# Substitutions in a minibinder directed at the ferric uptake regulation protein

The starting design is a 74-residue, three-helix minibinder with no well-defined position on its target, the ferric uptake regulation protein from Campylobacterales. All structures and effects described here come from prediction, and none was measured.

Target sequence: MKKDLTISYDDFMVKFKETMKSLGLNNSIQREYVLKILFNSETHLSADALLKEVKKEYSVTMGIATVYRILNLLEELHIVKGILINGNESKVYELDLVSHHDHMVCTKCNKIVEFYDEELERLQENVARENGFTLQSHNMLLYGICKECQ

Starting design: RRRRRFRRRKRRQMRAAILQRIKRLKKLLKGRNPEAIELLEDIEEMVKAGRASDEDLIAILWFLGELLQQVEQQ

Modelled complex:
Amino acid sequence: MKKDLTISYDDFMVKFKETMKSLGLNNSIQREYVLKILFNSETHLSADALLKEVKKEYSVTMGIATVYRILNLLEELHIVKGILINGNESKVYELDLVSHHDHMVCTKCNKIVEFYDEELERLQENVARENGFTLQSHNMLLYGICKECQ
Amino acid sequence: RRRRRFRRRKRRQMRAAILQRIKRLKKLLKGRNPEAIELLEDIEEMVKAGRASDEDLIAILWFLGELLQQVEQQ
Repeated sequence: MKKDLTISYDDFMVKFKETMKSLGLNNSIQREYVLKILFNSETHLSADALLKEVKKEYSVTMGIATVYRILNLLEELHIVKGILINGNESKVYELDLVSHHDHMVCTKCNKIVEFYDEELERLQENVARENGFTLQSHNMLLYGICKECQ
Repeated sequence: RRRRRFRRRKRRQMRAAILQRIKRLKKLLKGRNPEAIELLEDIEEMVKAGRASDEDLIAILWFLGELLQQVEQQ
């Protein structure tokens, strides 16, 4: 069980990449660029803003359709989370770094507040079970008016 | 600066997400794939030790997402 802490970082990364490949897992440089921009962003980004930042940072030819395909895949993999704003007219994205996290959106200023409530989580599971579903995931968005906008 | 504090917080959050996914994967893979479990433990140690770059954390998160989806579909 004890690990050898003397293995070099470079040797570890070679083993990591070989294992990824042997498991049939591929990486795309375009997906890495998208994830890196999202990691470094202080704010949630729209697909258009994300494309602009990727082009600026990496000097690549990439279309908006490719960005949407990548974002859709990353959402499917639960690596990225999309949040609807401006009355569902716009969508912004962030890395999905916190499990079981729901969002409130201020309809006046578009401020996004993240929250977690264990009882609410249990109720969601109960509702799914009562309707014959095995709950795999959820995305609750509450729309209201924040304290500052009242 | 403010960007340096923001990146440190973001990096901390990403490390936590990675460790949580590793914990889940180890449960799902128990008794099924010892080579994968060994790799997950090596990743866990590297991340806890703070030796992972931003690029490594991103690649690891991608890898864990793909692996988790494959394992959960079986």

Each variant is made from, and compared with, the best design so far, called the parent. Substitutions are always in the binder.

## 1. Arg2→Lys and Phe63→Ile

Arg2 lies in helix 1 and Phe63 in helix 3, and neither has assignable contacts in the starting design. Of the two designs, the parent is predicted to be the better binder. The variant also lacks a reliable placement, so no contact explains the difference.

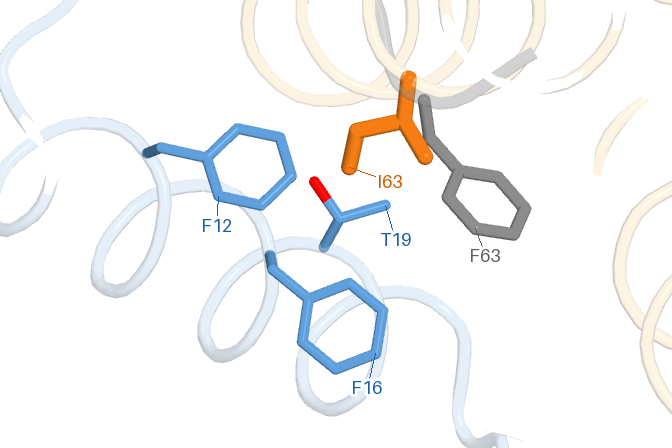
Phe63→Ile near target Phe12, Phe16 and Thr19, with the parent laid onto the variant's pose (old side chain gray, new one orange, target residues blue). The close-ups each come from a single predicted structure, whose polar contacts are dashed; the text counts only contacts that most of the models share.

## 2. Gln20→Arg and Gln69→His

Gln20, in helix 1, and Gln69, in helix 3, likewise have no defined partners. Introducing both substitutions is predicted to raise binding greatly, and this variant becomes the parent. The binder now adopts a definite position, with Arg20 hydrogen-bonded to the backbone of target Leu97 and His69 resting against target Glu76 and Leu77. Anchoring separate helices may help fix its orientation, although the gain cannot be assigned to either substitution alone.

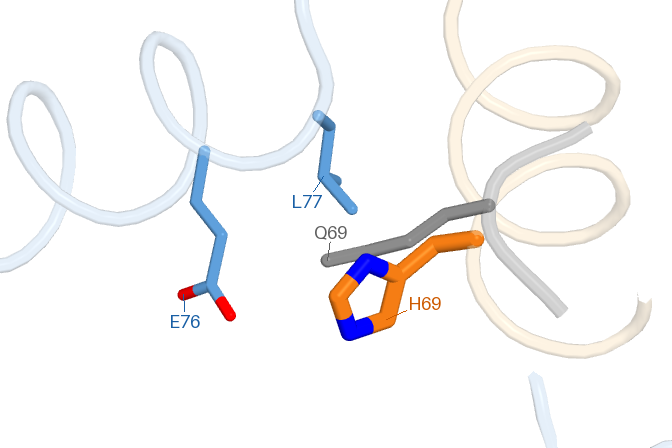
Gln69→His with target Glu76 and Leu77.

## 3. Phe6→Lys

Phe6, in helix 1, lies against the target's Asn40, Ser41 and Glu42. Modeling suggests that, upon this substitution, the binder loses affinity. Lys6 reaches only Glu42 of these and shows no salt bridge with it. A flexible chain probably covers this stretch less well than a flat ring.

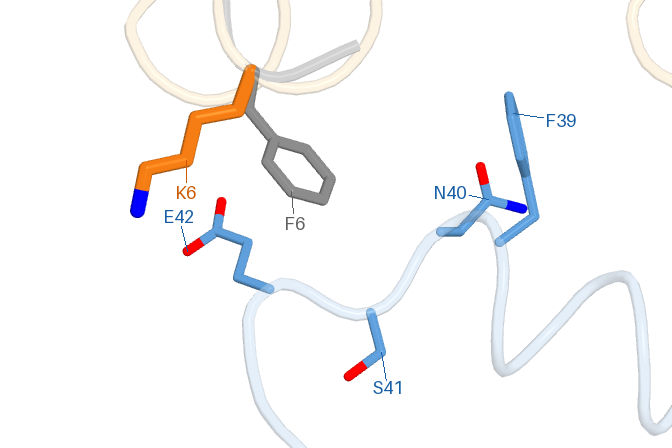
Phe6→Lys with target Phe39, Asn40, Ser41 and Glu42.

## 4. His69→Ala

The recently introduced His69 contacts target Glu76 and Leu77. Between parent and variant, the parent is predicted to bind far better. Ala69 leaves Glu76 and only grazes Leu77, which suggests that a methyl group is too short to span the gap and that the histidine contributes in its own right.

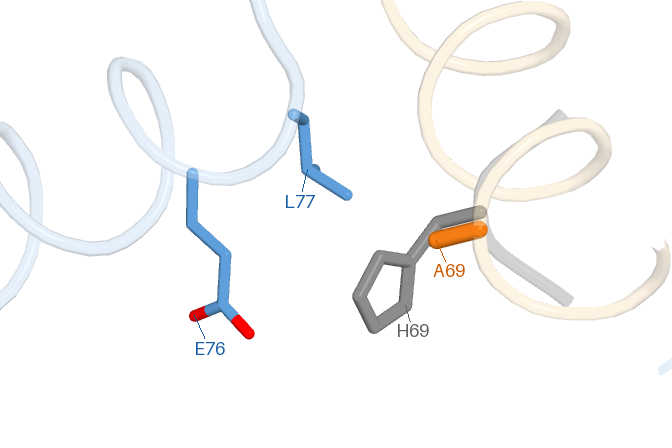
His69→Ala with target Glu76 and Leu77.

## 5. Arg7→Thr and Lys10→Ser

In helix 1, Arg7 brushes target Asn40. Lys10 hydrogen-bonds to the backbone of target Phe39 and Ser41 and lies against Phe39 and Leu97. Introducing the pair is expected to lower binding sharply. The variant no longer settles on the target. Serine is probably too short to reach the backbone groups that lysine engages, though the threonine may also contribute.

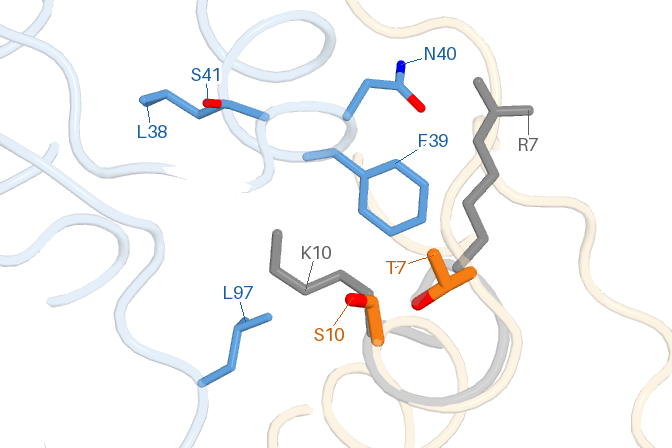
Lys10→Ser and Arg7→Thr, with the variant laid onto the parent's pose, near target Leu38, Phe39, Asn40, Ser41 and Leu97.

## 6. Ala17→Gly and Leu39→Arg

Ala17, in helix 1, sits against target Leu97, and Leu39, in helix 2, against target Phe12. Modeling indicates that the binder loses affinity with these substitutions. Gly17 keeps only a faint contact with Leu97, while Arg39 brings its positive charge close to that of target Lys15. Lost packing, charge repulsion or both could be responsible.

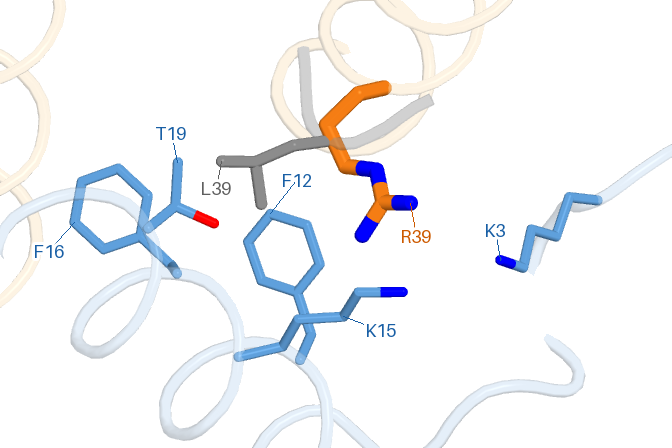
Leu39→Arg with target Lys3, Phe12, Lys15, Phe16 and Thr19.

## 7. Arg51→Ser

Arg51, in the loop between helices 2 and 3, leans on target Leu5. Neither parent nor variant is predicted to be the clearly better binder, and the parent is kept. Ser51 gives up Leu5 and lightly touches target Tyr9, so the long side chain appears to add little here.

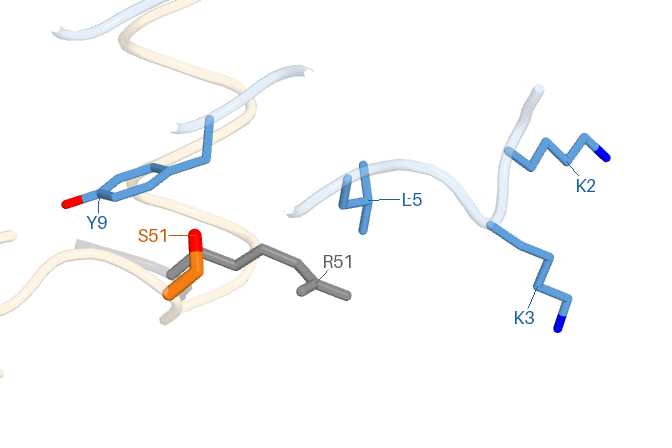
Arg51→Ser with target Lys2, Lys3, Leu5 and Tyr9.

## 8. Lys10→Met

Lys10, which bonds to the backbone of target Phe39 and Ser41, is now replaced on its own. Introducing methionine is predicted to lower binding considerably. Met10 still rests on Phe39 but loses the hydrogen bonds and the contact with target Leu97. Since methionine has similar length but no donor group, the charged, hydrogen-bonding tip of lysine is probably what matters.

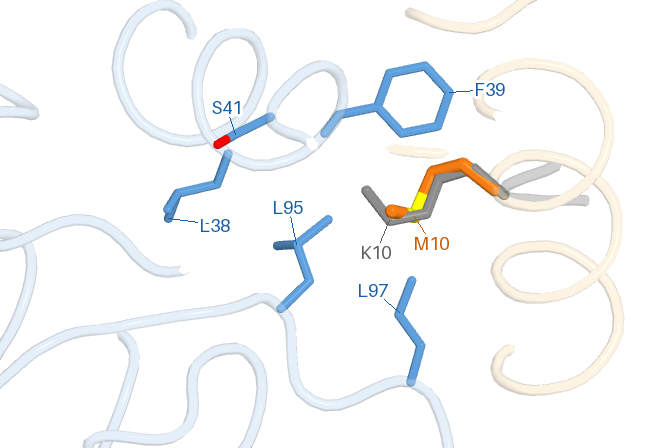
Lys10→Met with target Leu38, Phe39, Ser41, Leu95 and Leu97.

## 9. Glu55→His and Ile60→Ala

In helix 3, Glu55 forms a salt bridge with target Lys36, and Ile60 contacts target Phe16. Modeling suggests that, with both replaced, the binder loses much of its affinity. Its position on the target becomes uncertain. The variant removes a complementary charge and hydrophobic bulk together, so their shares in the loss are unknown.

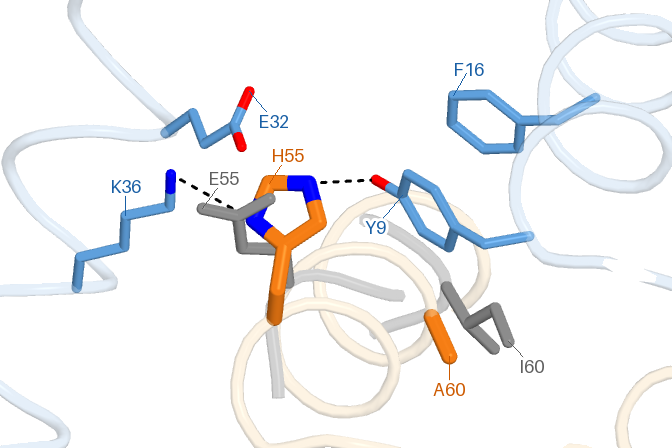
Glu55→His and Ile60→Ala with target Tyr9, Phe16, Glu32 and Lys36.

## 10. Phe6→Tyr

This substitution adds a hydroxyl to the ring that covers target Asn40, Ser41 and Glu42. Of the two designs, the parent is the better predicted binder. Tyr6 hydrogen-bonds to the backbone of Ser41 and stays against Ser41 and Glu42, but leaves Asn40. Lysine also lost Asn40, so coverage of the whole stretch may be worth more than an added polar interaction.

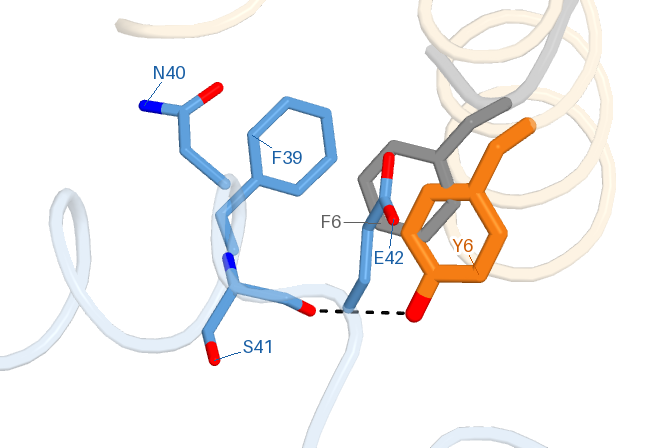
Phe6→Tyr with target Phe39, Asn40, Ser41 and Glu42.

## 11. Gly65→Val

Gly65, in helix 3, makes only glancing contact with target Leu77 and Ile79. Introducing valine is predicted to weaken binding severely. The variant cannot be placed with confidence. Although these neighbors are hydrophobic, the helix may pass too close to them to admit a branched side chain.

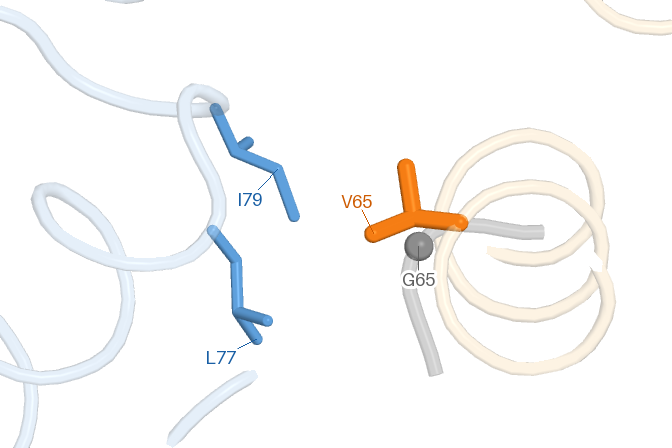
Gly65→Val with target Leu77 and Ile79.

## 12. Asp54→Glu and Phe63→Ala

Asp54, early in helix 3, contacts target Phe39, while Phe63 sits among the target's Phe16, Met20, Leu23 and Leu25. Modeling points to a large loss of affinity upon these substitutions. No dependable binding arrangement remains. Removing the ring would leave a hydrophobic patch unfilled, a plausible cause, but an effect of the longer Glu54 cannot be excluded.

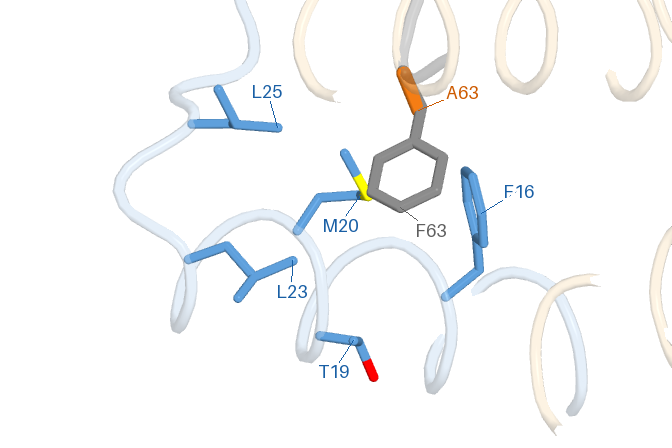
Phe63→Ala with target Phe16, Thr19, Met20, Leu23 and Leu25.

## 13. Gln13→Gly and Leu39→Met

Gln13, in helix 1, lies along target Leu97 and Val98, and binder Leu39 meets target Phe12. Of parent and variant, the parent is expected to bind better. Gly13 hardly reaches its former partners, and Met39 shifts to target Thr19.

Elsewhere, binder Arg7 gains a hydrogen bond to target Asn40. However, binder Lys10 loses contact with target Leu97, and binder Arg20 and Arg21 lose their bonds to the backbone of target Leu97 and Asp96, respectively. Helix 1 seems to loosen from this loop, though either substitution could be the cause.

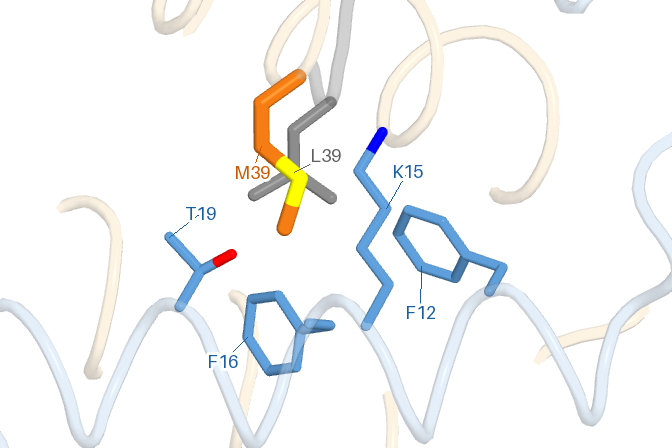
Leu39→Met with target Phe12, Lys15, Phe16 and Thr19.

## 14. Phe63→Ile

This substitution from the first variant returns alone, in a parent whose Phe63 contacts target Phe16, Met20, Leu23 and Leu25. Introducing it is predicted to lower binding greatly. As with the variant carrying Ala63, the binder loses its defined position. Hydrophobicity alone thus seems insufficient, and the patch probably requires the size and flat shape of the ring.

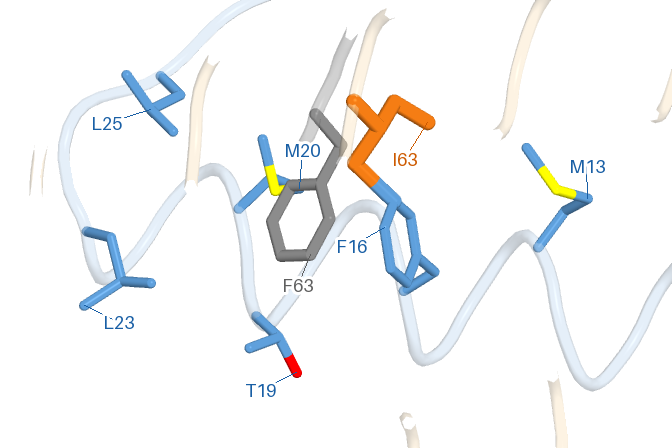
Phe63→Ile with target Met13, Phe16, Thr19, Met20, Leu23 and Leu25.

## 15. Lys10→Arg

Lys10 donates hydrogen bonds to the backbone of target Phe39 and Ser41 and touches Phe39 and Leu97. Modeling suggests that, with arginine here, the binder gains affinity, and the variant becomes the parent. Arg10 gives up Leu97 but keeps the other interactions and also bonds to the backbone of target Leu38. Binder Arg7 gains a hydrogen bond to target Asn40. The broad guanidinium group likely suits this cluster of backbone carbonyls, which serine is too short to reach and methionine cannot bond to.

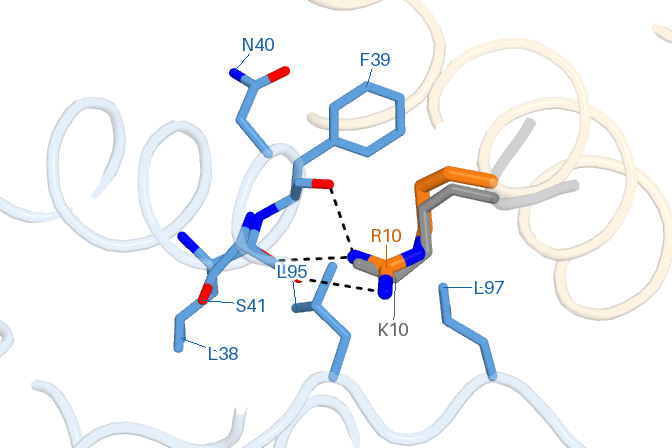
Lys10→Arg with target Leu38, Phe39, Asn40, Ser41, Leu95 and Leu97.

## 16. Ala17→Pro

Ala17 rests against target Leu97 from within helix 1. Of the two designs, the parent is predicted to be by far the better binder. Pro17 only skims target Asp96, and binder Arg20 and Arg21 lose their bonds to the backbone of target Leu97 and Asp96. New contacts of binder Arg10, Leu39 and Gln70, with target Leu97, Phe16 and Leu25 respectively, do not compensate. Proline probably distorts the helix, and glycine, the other residue tried here, also favors helices less than alanine does.

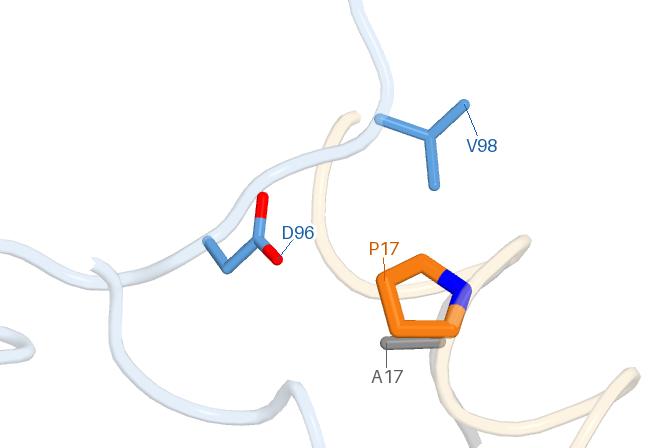
Ala17→Pro near target Asp96 and Val98, with the parent laid onto the variant's pose.

## 17. Ala59→Met

Ala59, in helix 3, only just reaches target Phe16. Introducing methionine is predicted to raise binding, and the substitution is retained. Met59 lies against both Phe16 and Met20 of the target. Its long, flexible side chain probably fills space that alanine leaves open, extending the hydrophobic contact made by binder Ile60 and Phe63.

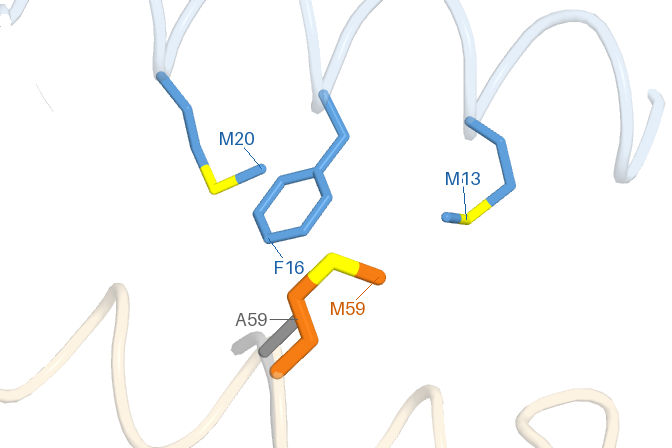
Ala59→Met with target Met13, Phe16 and Met20.

## The final design and what the target favors

The best design carries Lys10→Arg, Gln20→Arg, Ala59→Met and Gln69→His. It has a well-defined modeled interface and is predicted to bind far better than the starting design.

Final design: RRRRRFRRRRRRQMRAAILRRIKRLKKLLKGRNPEAIELLEDIEEMVKAGRASDEDLIMILWFLGELLHQVEQQ

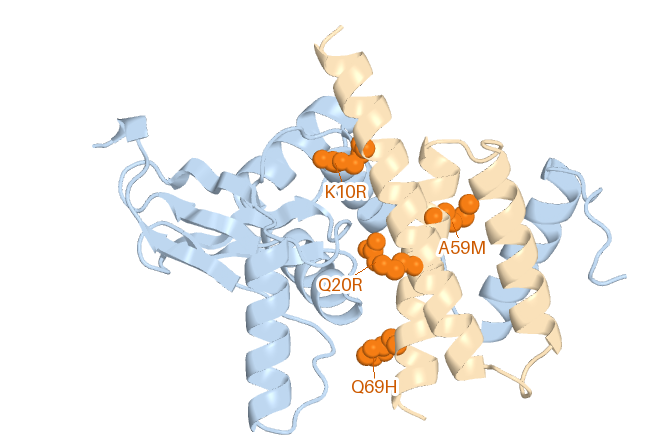
The final complex, with the target pale blue, the binder pale orange and the side chains that differ from the start as orange spheres.

The predictions favor large hydrophobic side chains on helix 3, facing the target's Phe16, Met20, Leu23 and Leu25. Binder position 63 prefers phenylalanine and position 59 prefers methionine to alanine, with Ile60 and Trp62 alongside. Position 69 does better with histidine than alanine against target Glu76 and Leu77.

On helix 1, they favor long, positively charged donors directed at the target's backbone. Binder Arg10 engages target Leu38, Phe39 and Ser41, Arg20 engages target Leu97, and Arg21 engages target His78 and Asp96. Phenylalanine is the best residue tried at binder position 6.

Helix 2 covers target Phe12 and Phe16 with nonpolar residues such as binder Ile43, while its Glu38 and Asp42 pair with target Lys15, although these residues were not varied. Binder loop position 51 tolerates serine.

The predictions argue against shrinking Phe63, removing the donor at binder position 10, or placing valine at 65 or proline at 17. Less certainly, because the evidence comes from paired substitutions, they disfavor glycine at binder positions 13 and 17, a positive charge beside target Lys15, and the loss of binder Glu55 and Ile60.